Engineer: The target is a SnoaL-like domain-containing protein from Actinomycetes: MTTEEIITALERAWNAGDGEAWAANFAEDADFVDVVGRIQRGRATIARESQNIFDTIYRGSTLRIRQVSSRPLGGGFDLVHTATVLSIPAGPMAGEAQAVQTKLVHDGLIVSFHNTIRGDIATFARHDGDLAARSPQEWDS

The starting nanobody is: QLQLVESGGGLVQAGGSMRLSCAASRNIISYVVGWHRQAPGKQRELVAKINVWNTSYADSVKGRFTISRDNTKNTVYLQMNSLKVEDTAVYYCAAINIDSNDTYWGQGTQVTVSS

Computed backbone of the complex, before any changes:
């Protein structure tokens, strides 16, 4: 699969709440690092853990994925960066969530997926004057 | 199994500032943590909450209160600025495990704002 096809499949699987369809984009021995720093090892674990969050904290959520960059590294590997907006309609996680991902892709399958929160640095640093003076957009572009 | 201990309450003059702490007995990165308050004769209300993605605030405290988290200390803070007499209440920390939905409460800390 191309990088664009992988991204489309990921978006479709999330929006369907389908953990197995999500994990099908990963190599059998792939690593998934979530936004809280937990590492899921292997397609089967990724499928199970993704299904759990689709059924609970992210139920009914809508994911949009934008490709930021994709470049070959040699040896059949591609380095892919994406940005996401996740709209969560209800529950303890309700609201809008923004993240950036780094994916290492080999032969049309994700071998490593690292998810990173895009925080509002000004809100996060309200009691730190130096950090609060910097706009999140200044490091985002 | 999760224990929460609030601290930092007390007496403060109107217009003053105070910081509340909610110390957890374990890592809380995968919890939703909220500050609630209950004034005498009133229902408990959510004041602020924080999860891995975002924060939210009651309209009555927006721009004056800030919730934050220090994961190295397993602690959530509520910074309260420009305090008003109406902010007088017992403040409770609550945490929801995002995997199980189990909810845990602290014992509360009294905040009294004098004019």
């Amino acid at each position: 699969m191309t990088t664009e096809e992988i991204i489309t499949a990921l978006e479709r699987a999330w929006n369907a709440g389908d953990g197995e369809a999500w994990a099908a984009n990963f190599a059998e021995d792939a690593d998934f690092v979530d936004v809280v720093g937990r590492i899921q090892r292997g397609r089967a674990t990724i499928a199970r853990e993704s299904q759990n969050i689709f059924d609970t904290i992210y139920r009914g959520s809508t994911l949009r994925i934008r490709q930021v960059s994709s470049r070959p590294l040699g040896g059949g590997f591609d380095l892919v960066h994406t940005a996401t907006v996740l709209s969560i309609p209800a529950g303890p996680m309700a609201g809008e969530a923004q993240a950036v991902q780094t994916k290492l892709v080999h032969d049309g399958l994700i071998v490593s997926f690292h998810n990173t929160i895009r925080g509002d640095i000004a809100t996060f640093a309200r009691h730190d004057g130096d950090l609060a003076a910097r706009s999140p957009q200044e490091w985002d572009s | 199994q999760l224990q929460l201990v609030e601290s930092g309450g007390g007496l403060v003059q109107a217009g003053g500032s105070m910081r509340l702490s909610c110390a957890a007995s374990r890592n809380i990165i995968s919890y939703v943590v909220g500050w609630h308050r209950q004034a005498p004769g009133k229902q408990r209300e959510l004041v602020a909450k924080i999860n891995v993605w975002n924060t939210s605030y009651a309209d009555s405290v927006k721009g004056r209160f800030t919730i934050s988290r220090d994961n190295t200390k397993n602690t959530v803070y509520l910074q309260m600025n420009s305090l008003k007499v109406e902010d007088t209440a017992v403040y409770y920390c609550a945490a929801i495990n995002i995997d199980s939905n189990d909810t845990y409460w602290g014992q509360g800390t009294q905040v009294t704002v004098s004019s």

Analyst: All structures and binding effects here are computed, not measured, and may be mistaken.

Engineer: Numbering sequentially along each chain, the first variant has N51->F and N54->S in the binder's CDR2. N51 touches target M93 and hydrogen-bonds to the backbone of target P92, while N54 bonds to that of target E96. What happens?

Analyst: Predicted binding is reduced, so the start remains the incumbent. No reliable bound arrangement emerges. Phenylalanine cannot supply asparagine's side-chain hydrogen bond, a plausible cost, but either substitution could be responsible.

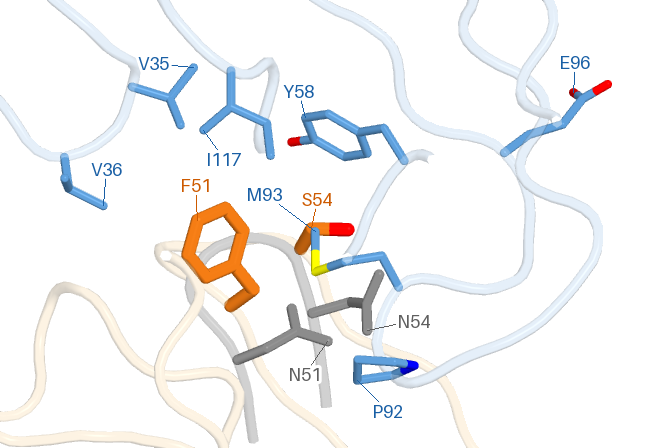
N51->F and N54->S, with old side chains gray, new ones orange and target residues, including P92, M93 and E96, blue. Here and below, any dashes link polar atoms that lie close in one sampled model; the text counts only contacts that most of the models share.

Engineer: What about D99->Y and S100->T in CDR3? D99 forms a salt bridge with target R38, and S100 has no lasting contact.

Analyst: The modelled interface improves, and this becomes the incumbent. The binder shifts, with Y99 lying against target V36 and R38, hydrogen-bonding to target D34 and bonding through its backbone to target N52. T100 stays unengaged. A ring offering both packing and a hydroxyl may outweigh the salt bridge, though its effect is not isolated.

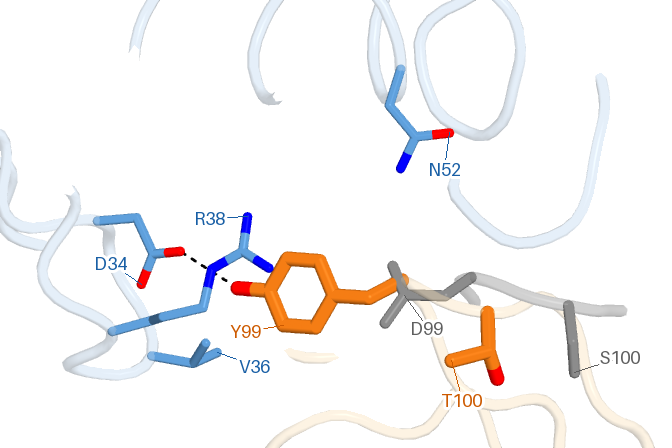
D99->Y and S100->T with target D34, V36, R38 and N52.

Engineer: Next come V32->I in CDR1 and W53->V in CDR2. V32 touches target P92, while W53 contacts target V35, A97, A99 and I117 and hydrogen-bonds to target Y58.

Analyst: The pair is predicted to be severely damaging. The binder cannot be placed with confidence. Valine probably leaves much of tryptophan's hydrophobic site empty and cannot bond to Y58, and the larger I32 may add crowding.

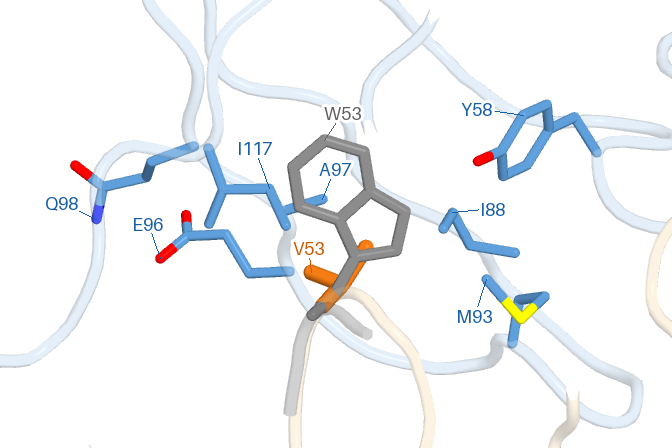
W53->V laid onto the incumbent's pose, near target Y58, M93, A97 and I117.

Engineer: And N51->I alone, at the residue that bonds to target P92 and touches target M93?

Analyst: Predicted binding is greatly reduced. No dependable pose remains. Isoleucine is similar in size but branched and nonpolar, which suggests that the target's backbone needs a hydrogen-bond donor here.

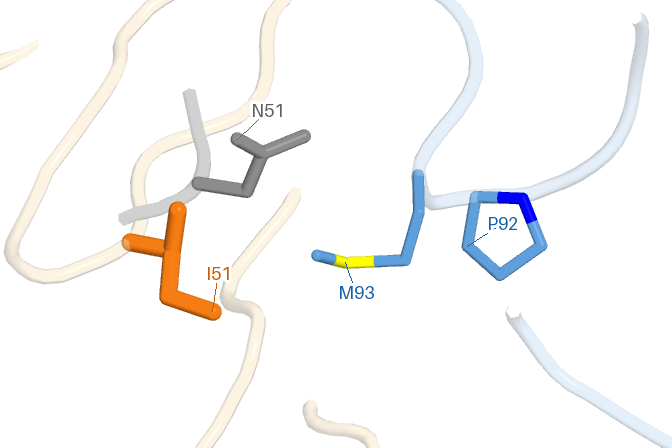
N51->I beside target P92 and M93.

Engineer: How do V32->F and V52->L fare? V32 meets target P92, and V52 in CDR2 rests against target V36 and I117.

Analyst: They are predicted to be strongly deleterious, leaving the binding geometry unresolved. Both keep their hydrophobic character while adding bulk, so one or both sites may be short of room.

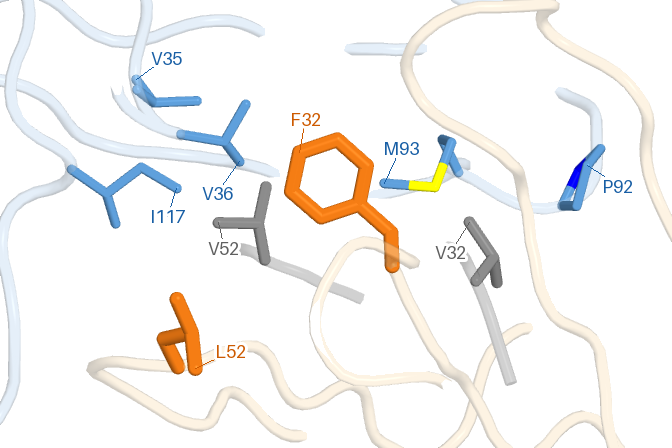
V32->F and V52->L among target V36, P92, M93 and I117.

Engineer: Take T55->L in CDR2 with I96->L in CDR3. T55 has no stable target contact, and I96 only grazes target P92.

Analyst: This is predicted to boost binding, and both substitutions join the incumbent. In a shifted pose, L96 settles against P92 and binder S30 meets target V36, although binder N54 loses its bond to target E96. L55 makes no lasting contact. Leucine's branching may fit the proline ring better, but the pairing leaves the credit uncertain.

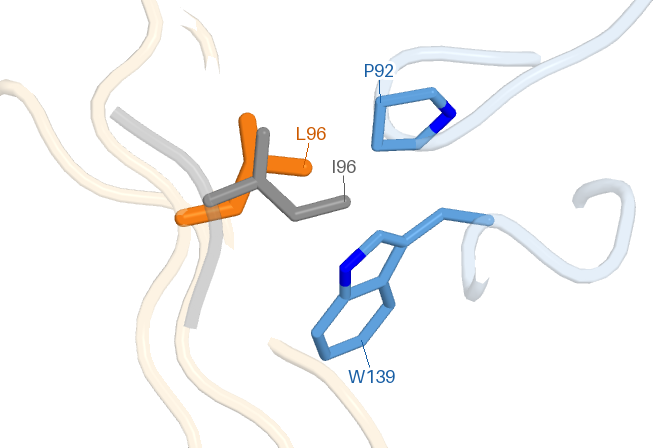
I96->L with target P92 and W139.

Engineer: What does W53->L do on its own? The tryptophan still touches target V35, A97, A99 and I117 and bonds to target Y58.

Analyst: The modelled interface deteriorates. L53 touches target Y58, M93, A97 and I117, without the hydrogen bond. As the binder moves, its K49 and N54 gain bonds to the target backbone and its I98 reaches M93. However, binder N51 loses its P92 bond, V52 leaves target I117, and N101 leaves target T56. The smaller side chain seems to unsettle the surrounding fit.

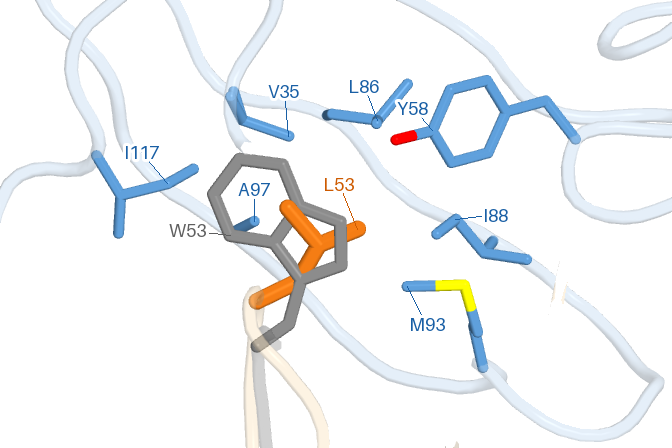
W53->L surrounded by target V35, Y58, M93, A97 and I117.

Engineer: Suppose that same tryptophan changes by W53->Y, alongside L55->T at a position without steady contact.

Analyst: Predicted binding is essentially unchanged, so the incumbent stays. Y53 keeps the bond to target Y58 and touches target V35, Y58, M93, A97 and I117. The pose shifts, restoring binder N54's bond to target E96 and parting binder S30 from target V36. A hydrogen-bonding aromatic appears able to do much of tryptophan's job.

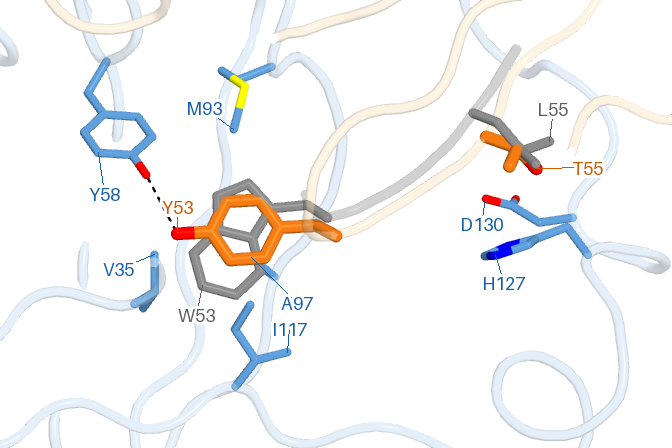
W53->Y and L55->T with target residues including Y58, M93, I117 and H127.

Engineer: What of S56->M and L96->M? S56 in CDR2 has no regular partner, while L96 lies against target P92.

Analyst: Together they are predicted to diminish binding sharply. No convincing complex forms in the prediction. Flexible methionine may hold the proline less well than leucine, though M56 could also disturb its loop.

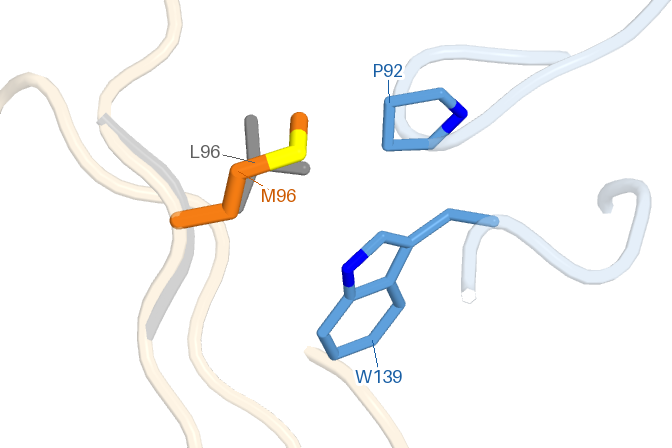
L96->M superimposed on the incumbent's pose, with target P92 and W139.

Engineer: Now consider N54->Y and Y99->R. N54 only brushes target M93 through E96, while Y99 engages target D34, V36, R38 and N52.

Analyst: The modelled interface deteriorates badly, and the new contacts cannot be assigned. Arginine would bring positive charge close to target R38, which may be repulsive. A bulky Y54 might also crowd the target loop.

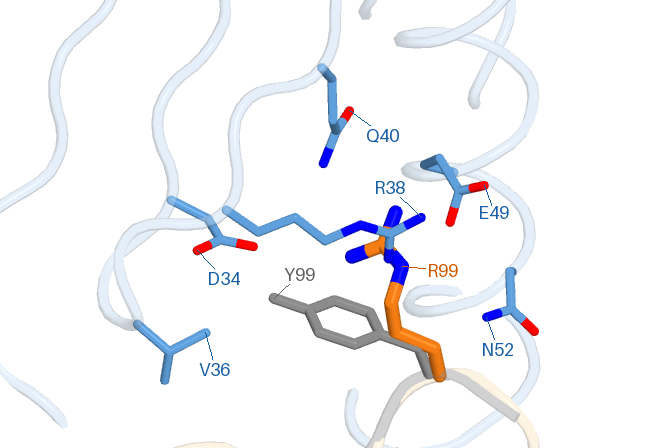
Y99->R laid onto the incumbent's pose, near target D34, V36, R38 and N52.

Engineer: How about V32->Y alone? In the incumbent, V32 touches target P92 and M93.

Analyst: It is predicted to be highly damaging, with no trustworthy placement of the binder. The space beside this target loop probably suits a small side chain, consistent with the variants containing I32 and F32.

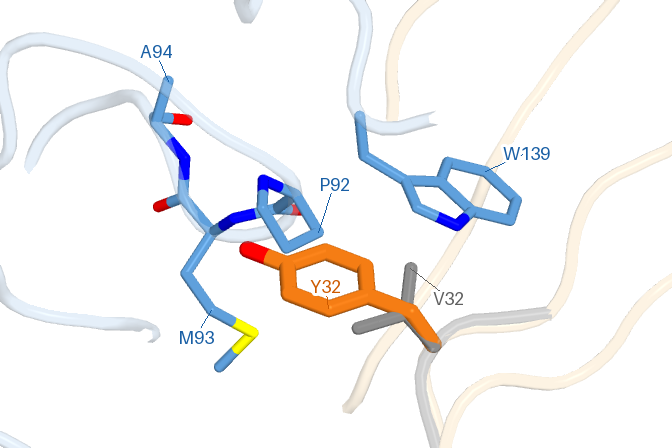
V32->Y overlaid on the incumbent's pose, beside target P92, M93, A94 and W139.

Engineer: What if S30->N in CDR1 accompanies W53->Y? S30 contacts target V36, and W53 occupies its hydrophobic site, bonded to target Y58.

Analyst: Predicted binding is reduced. In the shifted pose, N30 hardly reaches V36, while Y53 makes the same contacts as in the earlier tyrosine variant and binder N54 regains its bond to target E96. That comparison points toward N30 as the cost, but the two variants also differ at binder position 55.

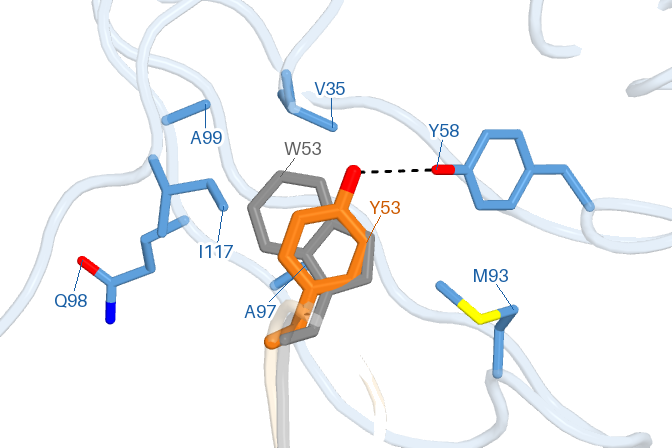
W53->Y among target V35, Y58, M93, A97 and I117.

Engineer: And L55->P, where the leucine has no persistent target contact?

Analyst: That is predicted to be very deleterious. The binder finds no well-defined pose, and direct contacts don't explain why. Proline restricts the backbone and removes its amide hydrogen, so it may distort the loop carrying binder N51, V52 and W53.

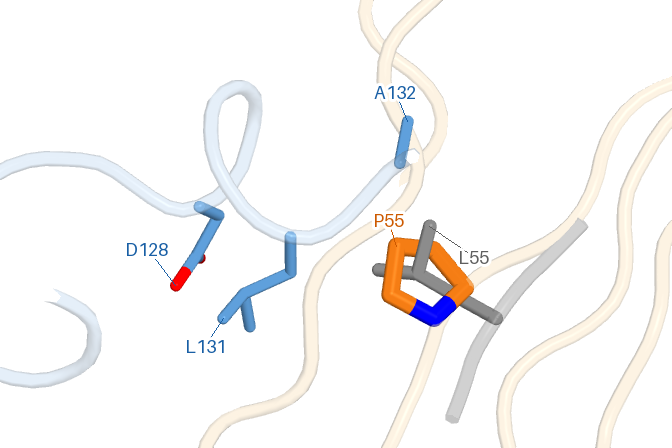
L55->P placed on the incumbent's pose, with target D128, L131 and A132.

Engineer: Another variant pairs V52->L with W53->M. V52 touches target V36 and I117, and W53 spans target V35, A97, A99 and I117 while bonding to target Y58.

Analyst: Predicted binding is drastically reduced, and the pose is uncertain. Methionine lacks the flat ring and its hydrogen-bond donor, while leucine may overfill the valine's place. Their effects cannot be separated.

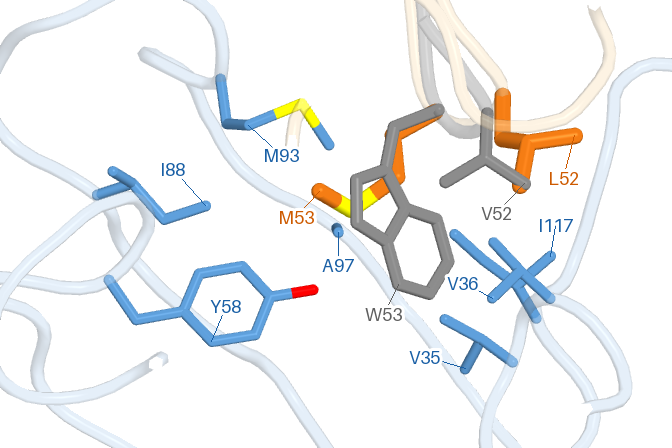
V52->L and W53->M with target V35, V36, Y58, A97 and I117.

Engineer: What follows from I29->A and L55->T? I29 in CDR1 leans on target V36, and L55 has no steady partner.

Analyst: The pair is predicted to be neutral, and the incumbent is kept. A29 only skims V36, binder S30 loses its contact there, and T55 stays free. Binder N54 recovers its bond to target E96, which may compensate, or these CDR1 contacts may simply contribute little.

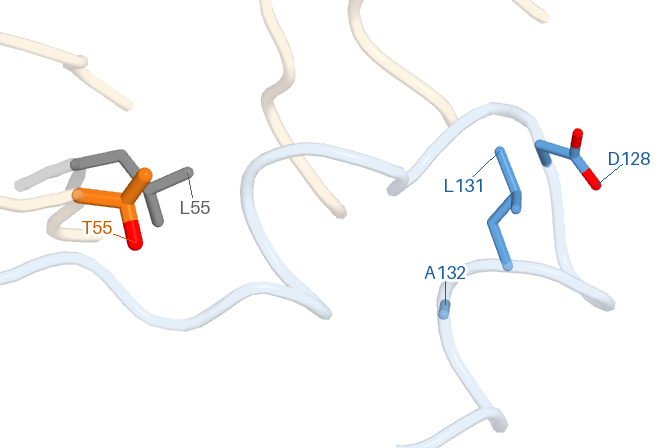
L55->T near target D128, L131 and A132.

Engineer: How does N101->V in CDR3 compare? The asparagine sits against target T56.

Analyst: It is predicted to be beneficial and enters the incumbent. The pose adjusts, and V101 still touches T56, so the contacts alone don't explain the gain. Valine may suit threonine's methyl group better and cost less to remove from water.

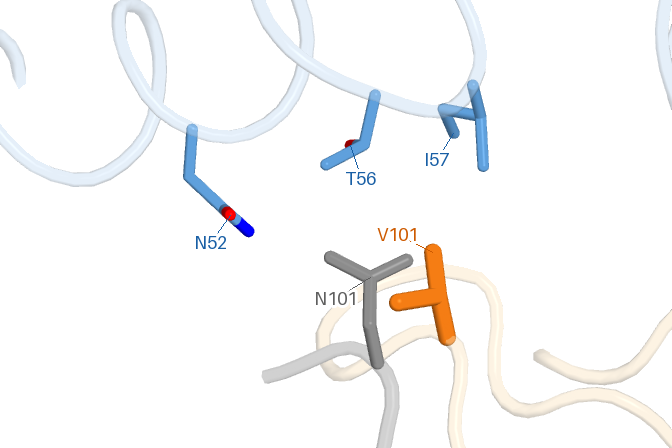
N101->V with target N52, T56 and I57.

Engineer: And I98->L, also in CDR3, where isoleucine contacts target V36 and I57?

Analyst: It is predicted to diminish binding greatly, with no credible bound arrangement. The two side chains have the same size and similar hydrophobicity, so this patch probably depends on isoleucine's particular branching.

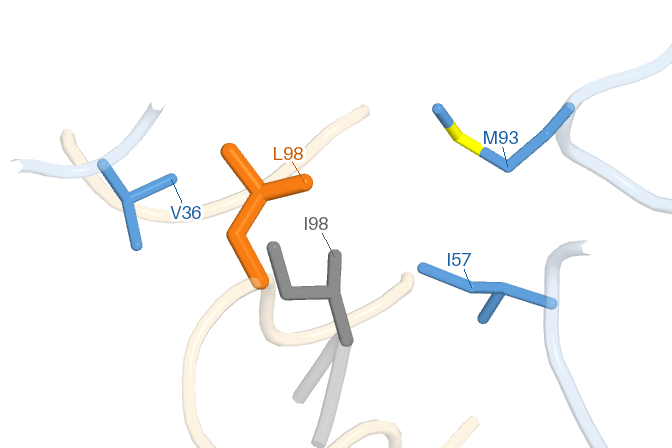
I98->L beside target V36, I57 and M93.

Engineer: Which design comes out best overall?

Analyst: The one carrying T55->L, I96->L, D99->Y, S100->T and N101->V. Its predicted binding is much improved over the start, with moderate confidence in the modelled interface. Its sequence is: QLQLVESGGGLVQAGGSMRLSCAASRNIISYVVGWHRQAPGKQRELVAKINVWNLSYADSVKGRFTISRDNTKNTVYLQMNSLKVEDTAVYYCAALNIYTVDTYWGQGTQVTVSS

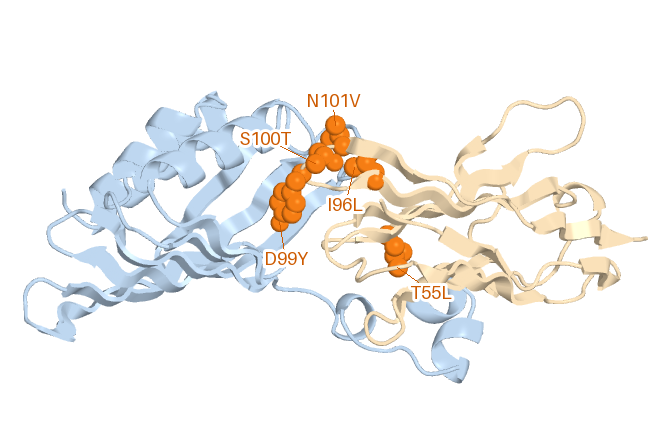
The final complex, with the target pale blue, the binder pale orange and side chains that differ from the start as orange spheres.

Engineer: So what does this target want from a binder?

Analyst: In CDR2, the predictions favor N51 donating a hydrogen bond to the backbone of target P92, a compact V52 against target V36 and I117, and an aromatic at 53 that bonds to target Y58. Tryptophan serves there, and tyrosine is tolerated in one pairing.

In CDR3, they favor Y99 beside target D34 and R38, isoleucine at 98 against target V36 and I57, and valine at 101 on target T56. Binder L96 and a small V32 both meet target P92. The final model also has binder I29 on target V36, K49 bonding to the backbone of target G91 and framework S68 touching target H127, though none is varied alone.

The predictions argue against extra bulk at binder position 32, hydrophobic residues at 51, nonaromatic residues at 53, proline at 55 and leucine at 98. From paired substitutions only, they also caution against leucine at 52, methionine at 96 and arginine at 99.